The target is a Rap1a immunity protein domain-containing protein.

Target sequence: MLQVKTLALASLIALSATQGYAQSQPEPSPQMAEFFAFDREAQEAFIGNGINMIGVVASQTASDIARCMNSWYSADSESQREKHAEIIDAMRRLPQYQPAAIVLAVVEKHCGKFERDE

Starting minibinder: DDDDDDDDDFFDWSKIDAASFALLILRSVKRSSDNEKLFLFTAQAIFDFYGLLIDGDDDLRSEVIEILFELISS

The predicted pose of the binder on its target:
Amino acid sequence: MLQVKTLALASLIALSATQGYAQSQPEPSPQMAEFFAFDREAQEAFIGNGINMIGVVASQTASDIARCMNSWYSADSESQREKHAEIIDAMRRLPQYQPAAIVLAVVEKHCGKFERDE
Amino acid sequence: DDDDDDDDDFFDWSKIDAASFALLILRSVKRSSDNEKLFLFTAQAIFDFYGLLIDGDDDLRSEVIEILFELISS
């Protein structure tokens, strides 16, 4: 008697349960992939340059944000490396976004959003 | 005079405008590295920051809003 008919059907059902994991981490954006190809020194320099760029704009348009950024991104090198590490971690968690957008989002998380001119 | 307050150990952002600072960044990268890819990457990022902060580019601003949501809800 062909007992294979009933046992084979039970085994195939278990393999189809994998369809629910489609929300895996997205591929890095081209810009983010290039950022991660630079060494750590270059990555931290880029982030520092980005934070300083935001600070220059804030000093002219949003003085409250600029004061917060001065406190948050102080001249202490160990403190600055901690902020760079936080931003790099955010880039690793959200690699589908552009590096500049991650830098600004982390600054806005800590120091407030730049208001739109409305 | 001692102007060392709680958080003034940083570069004085108020003494330079964004365009002049962008050029300072690019000159510094070119001077410190022969890496043409790093220079072009930095130049592109400066344009992205201008779009985000000055020009009000809606697509780039939407990206920042999505990132903020993810950072807060994680």

All structures and binding effects here are computed predictions, not measurements.

## Candidate 1: E66R and L71F

On binder helix 3, E66 hydrogen-bonds to target Y97, while L71 nestles among target L94, A105, V106 and K109. For this binder, the pair is predicted to hinder binding severely. No reliable bound arrangement emerges. A lost hydrogen bond or a crowding ring could be responsible.

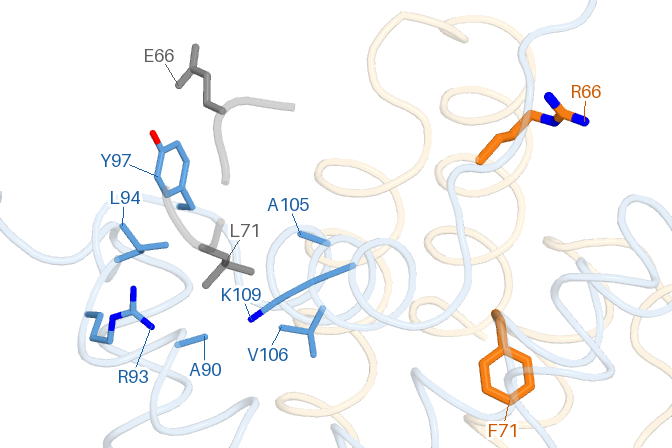
E66R and L71F overlaid on the earlier pose near target L94, Y97 and V106, with old side chains gray, new ones orange and target residues blue. Throughout, dashed lines are the polar contacts of just the one model drawn; the text goes by what most predictions agree on, which may be fewer bonds.

## Candidate 2: L71V

This swap shortens the binder leucine touching target L94, A105, V106 and K109. Its predicted effect on binding is negative. Valine meets only target R93, so it probably cannot fill leucine's hydrophobic site.

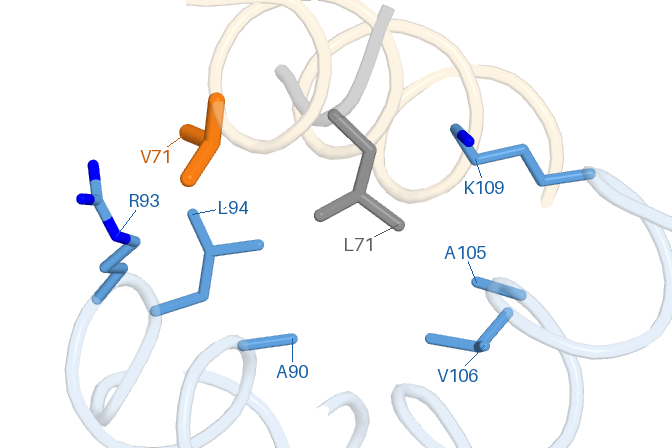
L71V beside target R93, L94, A105 and V106.

## Candidate 3: L38I and I67Q

Binder L38, on helix 2, touches target F38 and A42; I67, on helix 3, contacts target Y97, A101, I102 and A105. Predicted affinity falls far below the incumbent's, with no dependable pose. Burying a polar glutamine is a plausible cost, though neither swap is isolated.

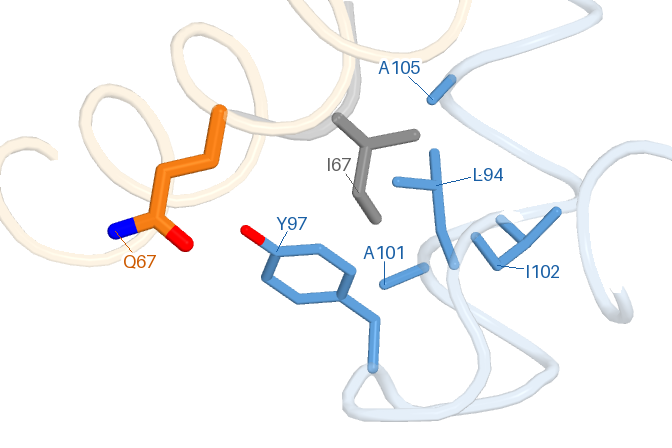
I67Q overlaid on the earlier pose near target Y97, A101 and I102.

## Candidate 4: F21V and L71M

F21, on binder helix 1, lies against target N52, M53 and V56, and L71 occupies the patch around target V106. Together the swaps are expected to hinder binding. Valine keeps only target V56, while methionine sits against target D89 and R93. Vacating the leucine's patch may again contribute.

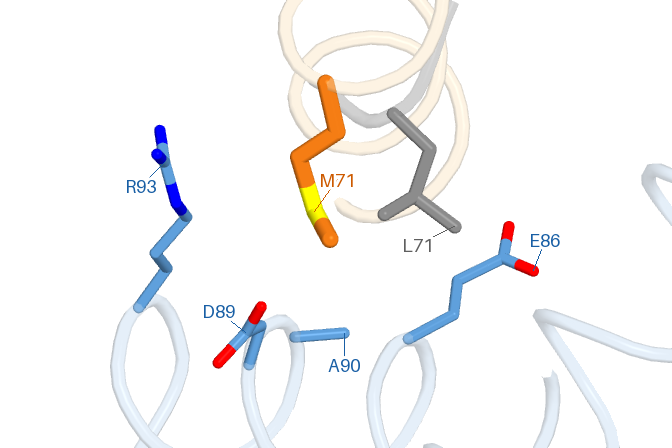
L71M near target D89 and R93, with the old binder overlaid on the new pose.

## Candidate 5: F41A

On helix 2, binder F41 is surrounded by target Q31, E34, F35, F38, F46 and P99. The computed effect of alanine is strongly negative, and the complex cannot be modelled with confidence. A methyl group presumably leaves this aromatic pocket mostly empty.

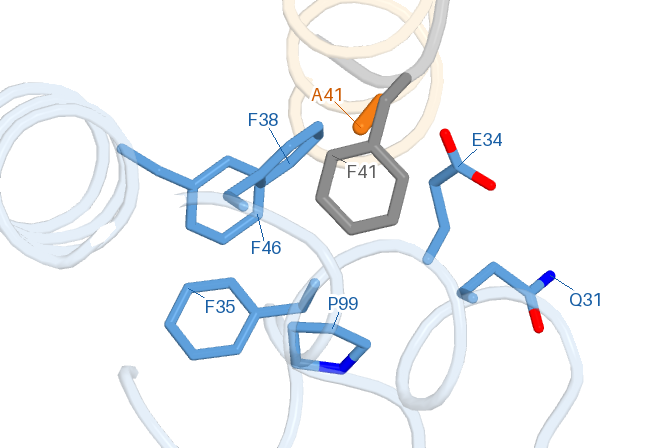
F41A among target F35, F38 and F46.

## Candidate 6: F41M and F49L

Binder F41 fills that pocket, and F49, two turns along, touches target G50, M53, I54, A100 and V103. Predicted affinity increases, making this the new incumbent. M41 retains all the pocket contacts except target P99, and L49 meets target I54 and L104. Elsewhere, binder E63 gains a hydrogen bond to target Q98. Slimmer hydrophobic side chains may seat the helix better, but neither swap can be credited alone.

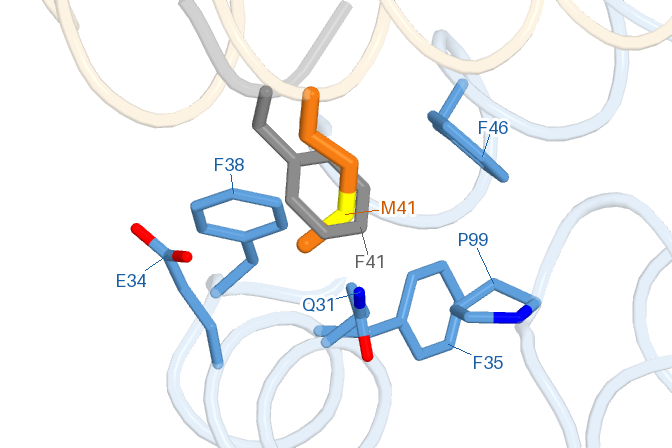
F41M among target F35, F38, F46 and P99.

## Candidate 7: L71Y

Binder L71 still rests on target L94, A105, V106 and K109. Tyrosine is predicted to hinder binding. It hydrogen-bonds to target E86 and touches A90, V106 and K109, which apparently fails to compensate for leaving L94 and A105.

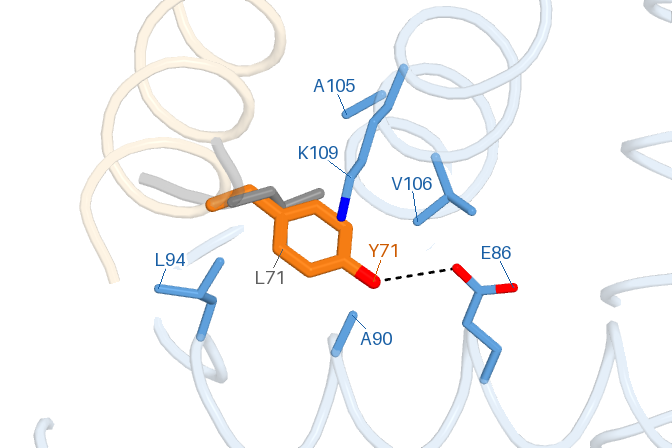
L71Y near target E86, A90, V106 and K109.

## Candidate 8: E70L

Binder E70, on helix 3, leans on target L94. The modelled effect of leucine is negative. It keeps that contact, while binder L68 loses target A105. Extra hydrophobicity seems to buy nothing, though the contacts don't clearly explain the decline.

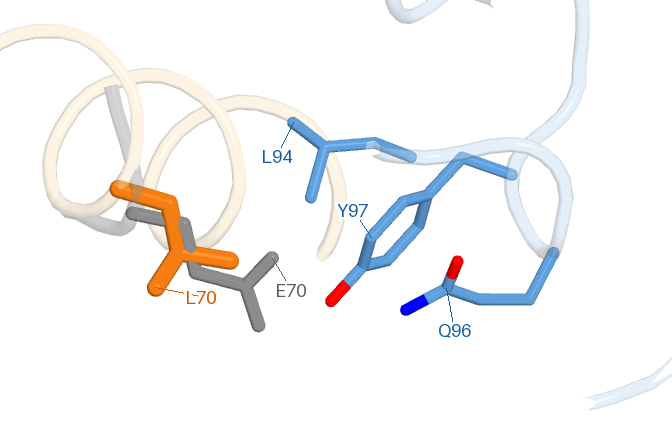
E70L beside target L94, Q96 and Y97.

## Candidate 9: A18Y and L71N

A18, on binder helix 1, just grazes target M53, V56, V57 and Q60; L71 fills the patch around target V106. Predicted affinity drops sharply against the incumbent. Y18 settles on target M53 and V57, but N71 finds no lasting partner. Given the single swaps at 71, losing leucine is the likelier cause.

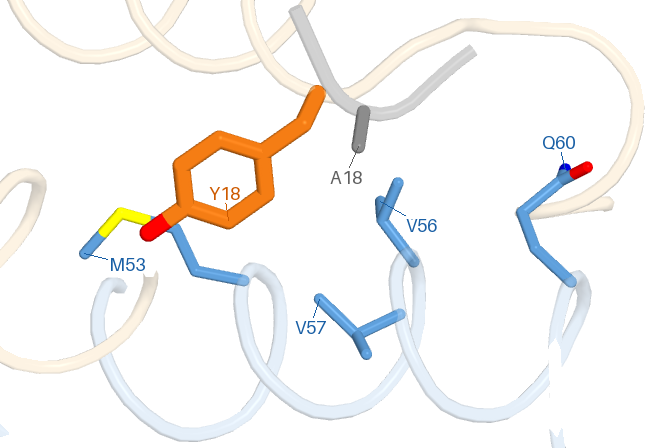
A18Y near target M53, V56, V57 and Q60.

## Candidate 10: A22R and N35K

Binder A22, on helix 1, contacts target M53, and binder loop residue N35 brushes target F38. The pair is expected to hinder binding greatly. Neither new side chain holds a contact, the binder shifts, and its W13 and I16 lose backbone hydrogen bonds to target S59 and Q60. Arginine may be too large and polar for alanine's spot, although lysine could contribute.

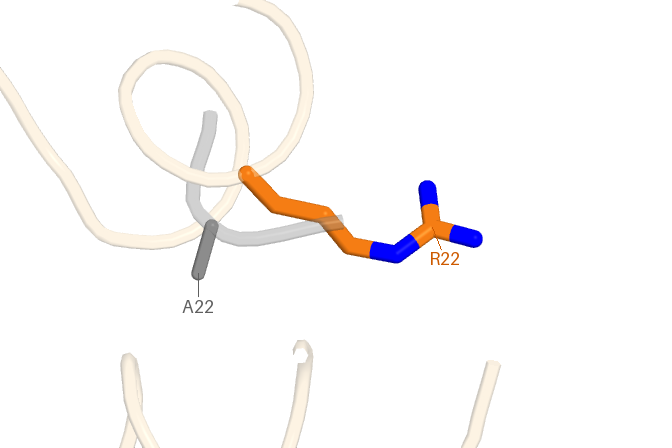
A22R with the old binder overlaid on the new pose and no target residue near enough to draw.

## Candidate 11: F21W and L71N

Binder F21 covers target N52, M53 and V56, while L71 sits by target A105 and V106. The predicted effect is strongly negative, with no trustworthy pose. L71N now appears in two large losses, which casts suspicion on it without clearing tryptophan.

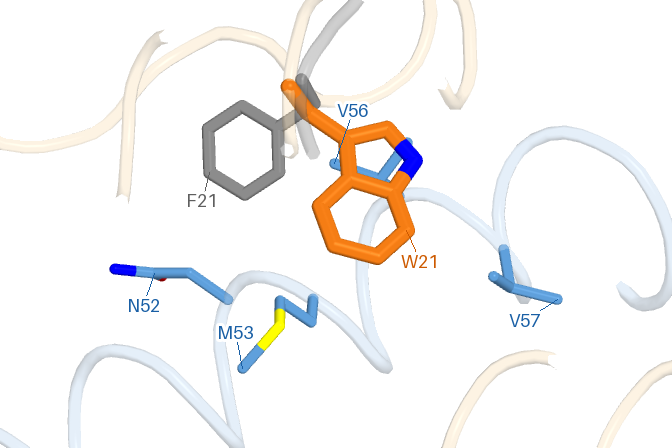
F21W near target N52, M53 and V56.

## Candidate 12: L38M and E63L

Binder L38 touches target F38 and A42. E63, on helix 3, rests against target Y97 and hydrogen-bonds to the backbone and side chain of target Q98. Computed affinity decreases steeply. M38 adds target F46 to its contacts, whereas L63 disengages. Leucine cannot make glutamate's hydrogen bonds, a likely part of the loss.

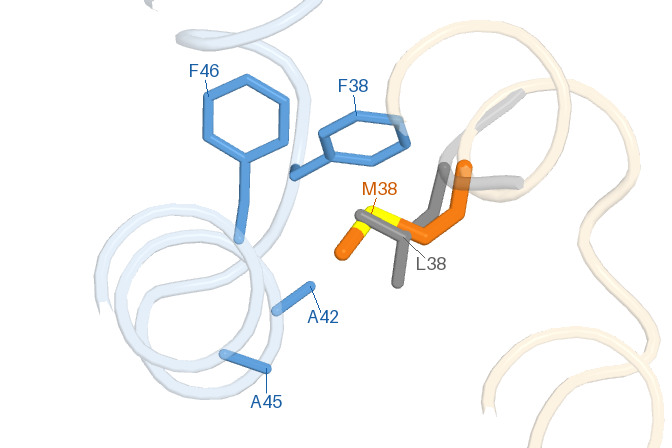
L38M beside target F38, A42 and F46.

## Candidate 13: F21H and E66L

Binder F21 contacts target N52, M53 and V56, and E66 hydrogen-bonds to target Y97. These swaps are predicted to hinder binding. H21 keeps only target V56, and L66 touches target Y97 without the bond. Binder W13 and I16 also lose hydrogen bonds, so the cost may be spread across both sites.

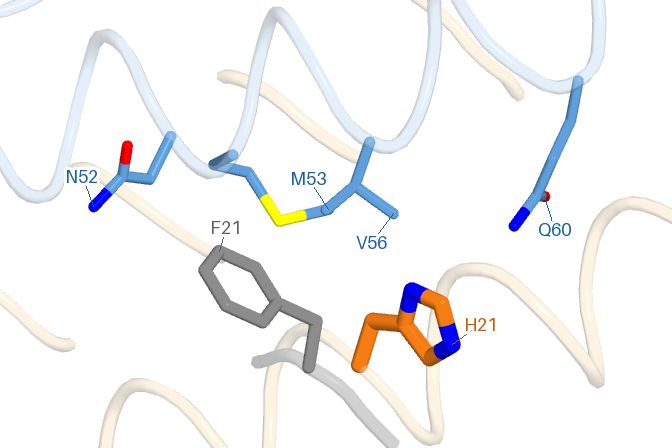
F21H near target N52, M53, V56 and Q60.

## Candidate 14: I46M

Binder I46, on helix 2, lies against target M53. The predicted effect of methionine is about neutral, so the incumbent stays. M46 keeps the same partner, suggesting that either hydrophobic shape will do.

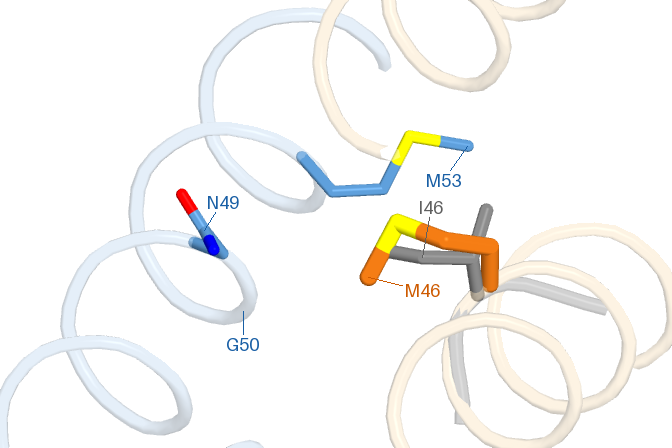
I46M beside target N49, G50 and M53.

## Candidate 15: F21A

This swap removes the binder ring covering target N52, M53 and V56. Predicted affinity increases, and this becomes the incumbent. A21 touches only target V56, but binder loop residue W13 gains target I51 and Y73 while giving up its backbone bond to S59. Removing the ring may let tryptophan settle deeper. The earlier losses involving position 21 all included a second swap, so they never showed that phenylalanine was needed.

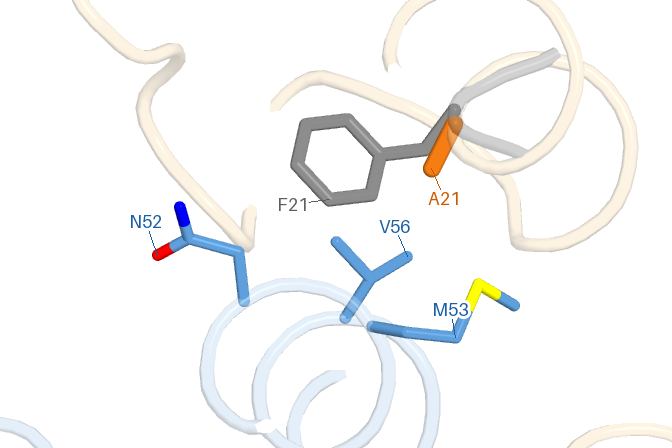
F21A beside target N52, M53 and V56.

## Candidate 16: D6L and L52E

Binder loop residue D6 has no consistent target contact, while L52, on helix 2, touches target L104. The pair is expected to hinder binding. L6 remains unengaged, E52 only skims target L104 and R116, and the binder moves. Putting a charge against a hydrophobic partner is the more plausible cause.

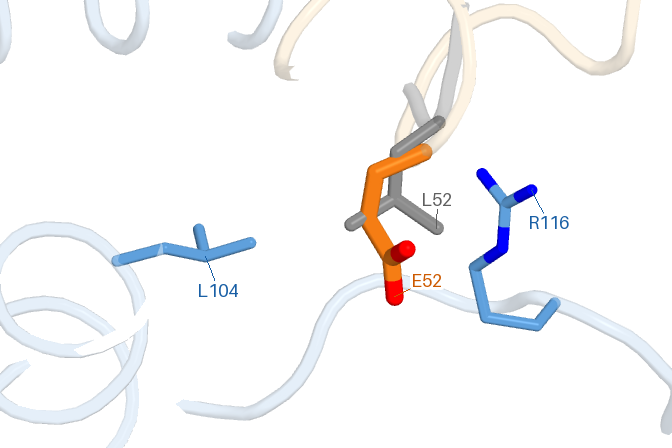
L52E near target L104 and R116.

## The final design

The best design is candidate 15, carrying F21A, F41M and F49L, and it is predicted to bind far better than the start.

Final sequence: DDDDDDDDDFFDWSKIDAASAALLILRSVKRSSDNEKLFLMTAQAIFDLYGLLIDGDDDLRSEVIEILFELISS

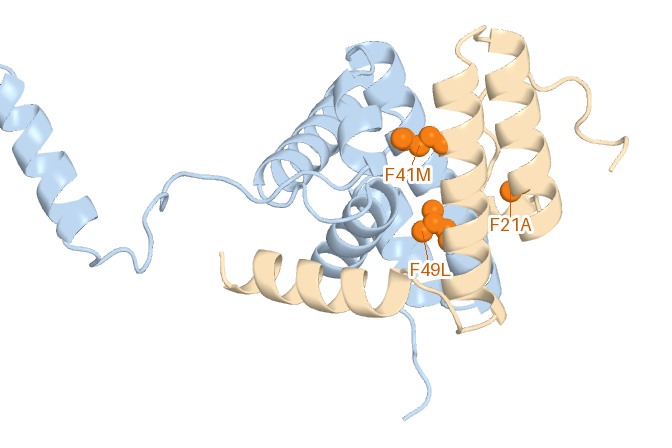
The final complex, with the target pale blue, the binder pale orange and side chains changed from the start as orange spheres.

The predictions favor well-fitted hydrophobic side chains over sheer bulk. On binder helix 2, position 41 needs enough length to fill the pocket of target F35, F38 and F46, and methionine serves well alongside L49. On helix 3, leucine at 71 beats both valine and tyrosine. Binder L52, L53 and I67 extend this nonpolar surface, although none was tested alone. On helix 1, alanine is preferred to phenylalanine at 21, with nearby W13 making broad contact.

The models also favor keeping the binder's glutamates: E63 and E66 for their hydrogen bonds to target Q98 and Y97, and E70 beside target L94. Avoid cutting position 41 down to alanine or replacing L71. More tentatively, since the evidence comes from paired swaps, avoid polar or charged residues at binder positions 22, 52 and 67.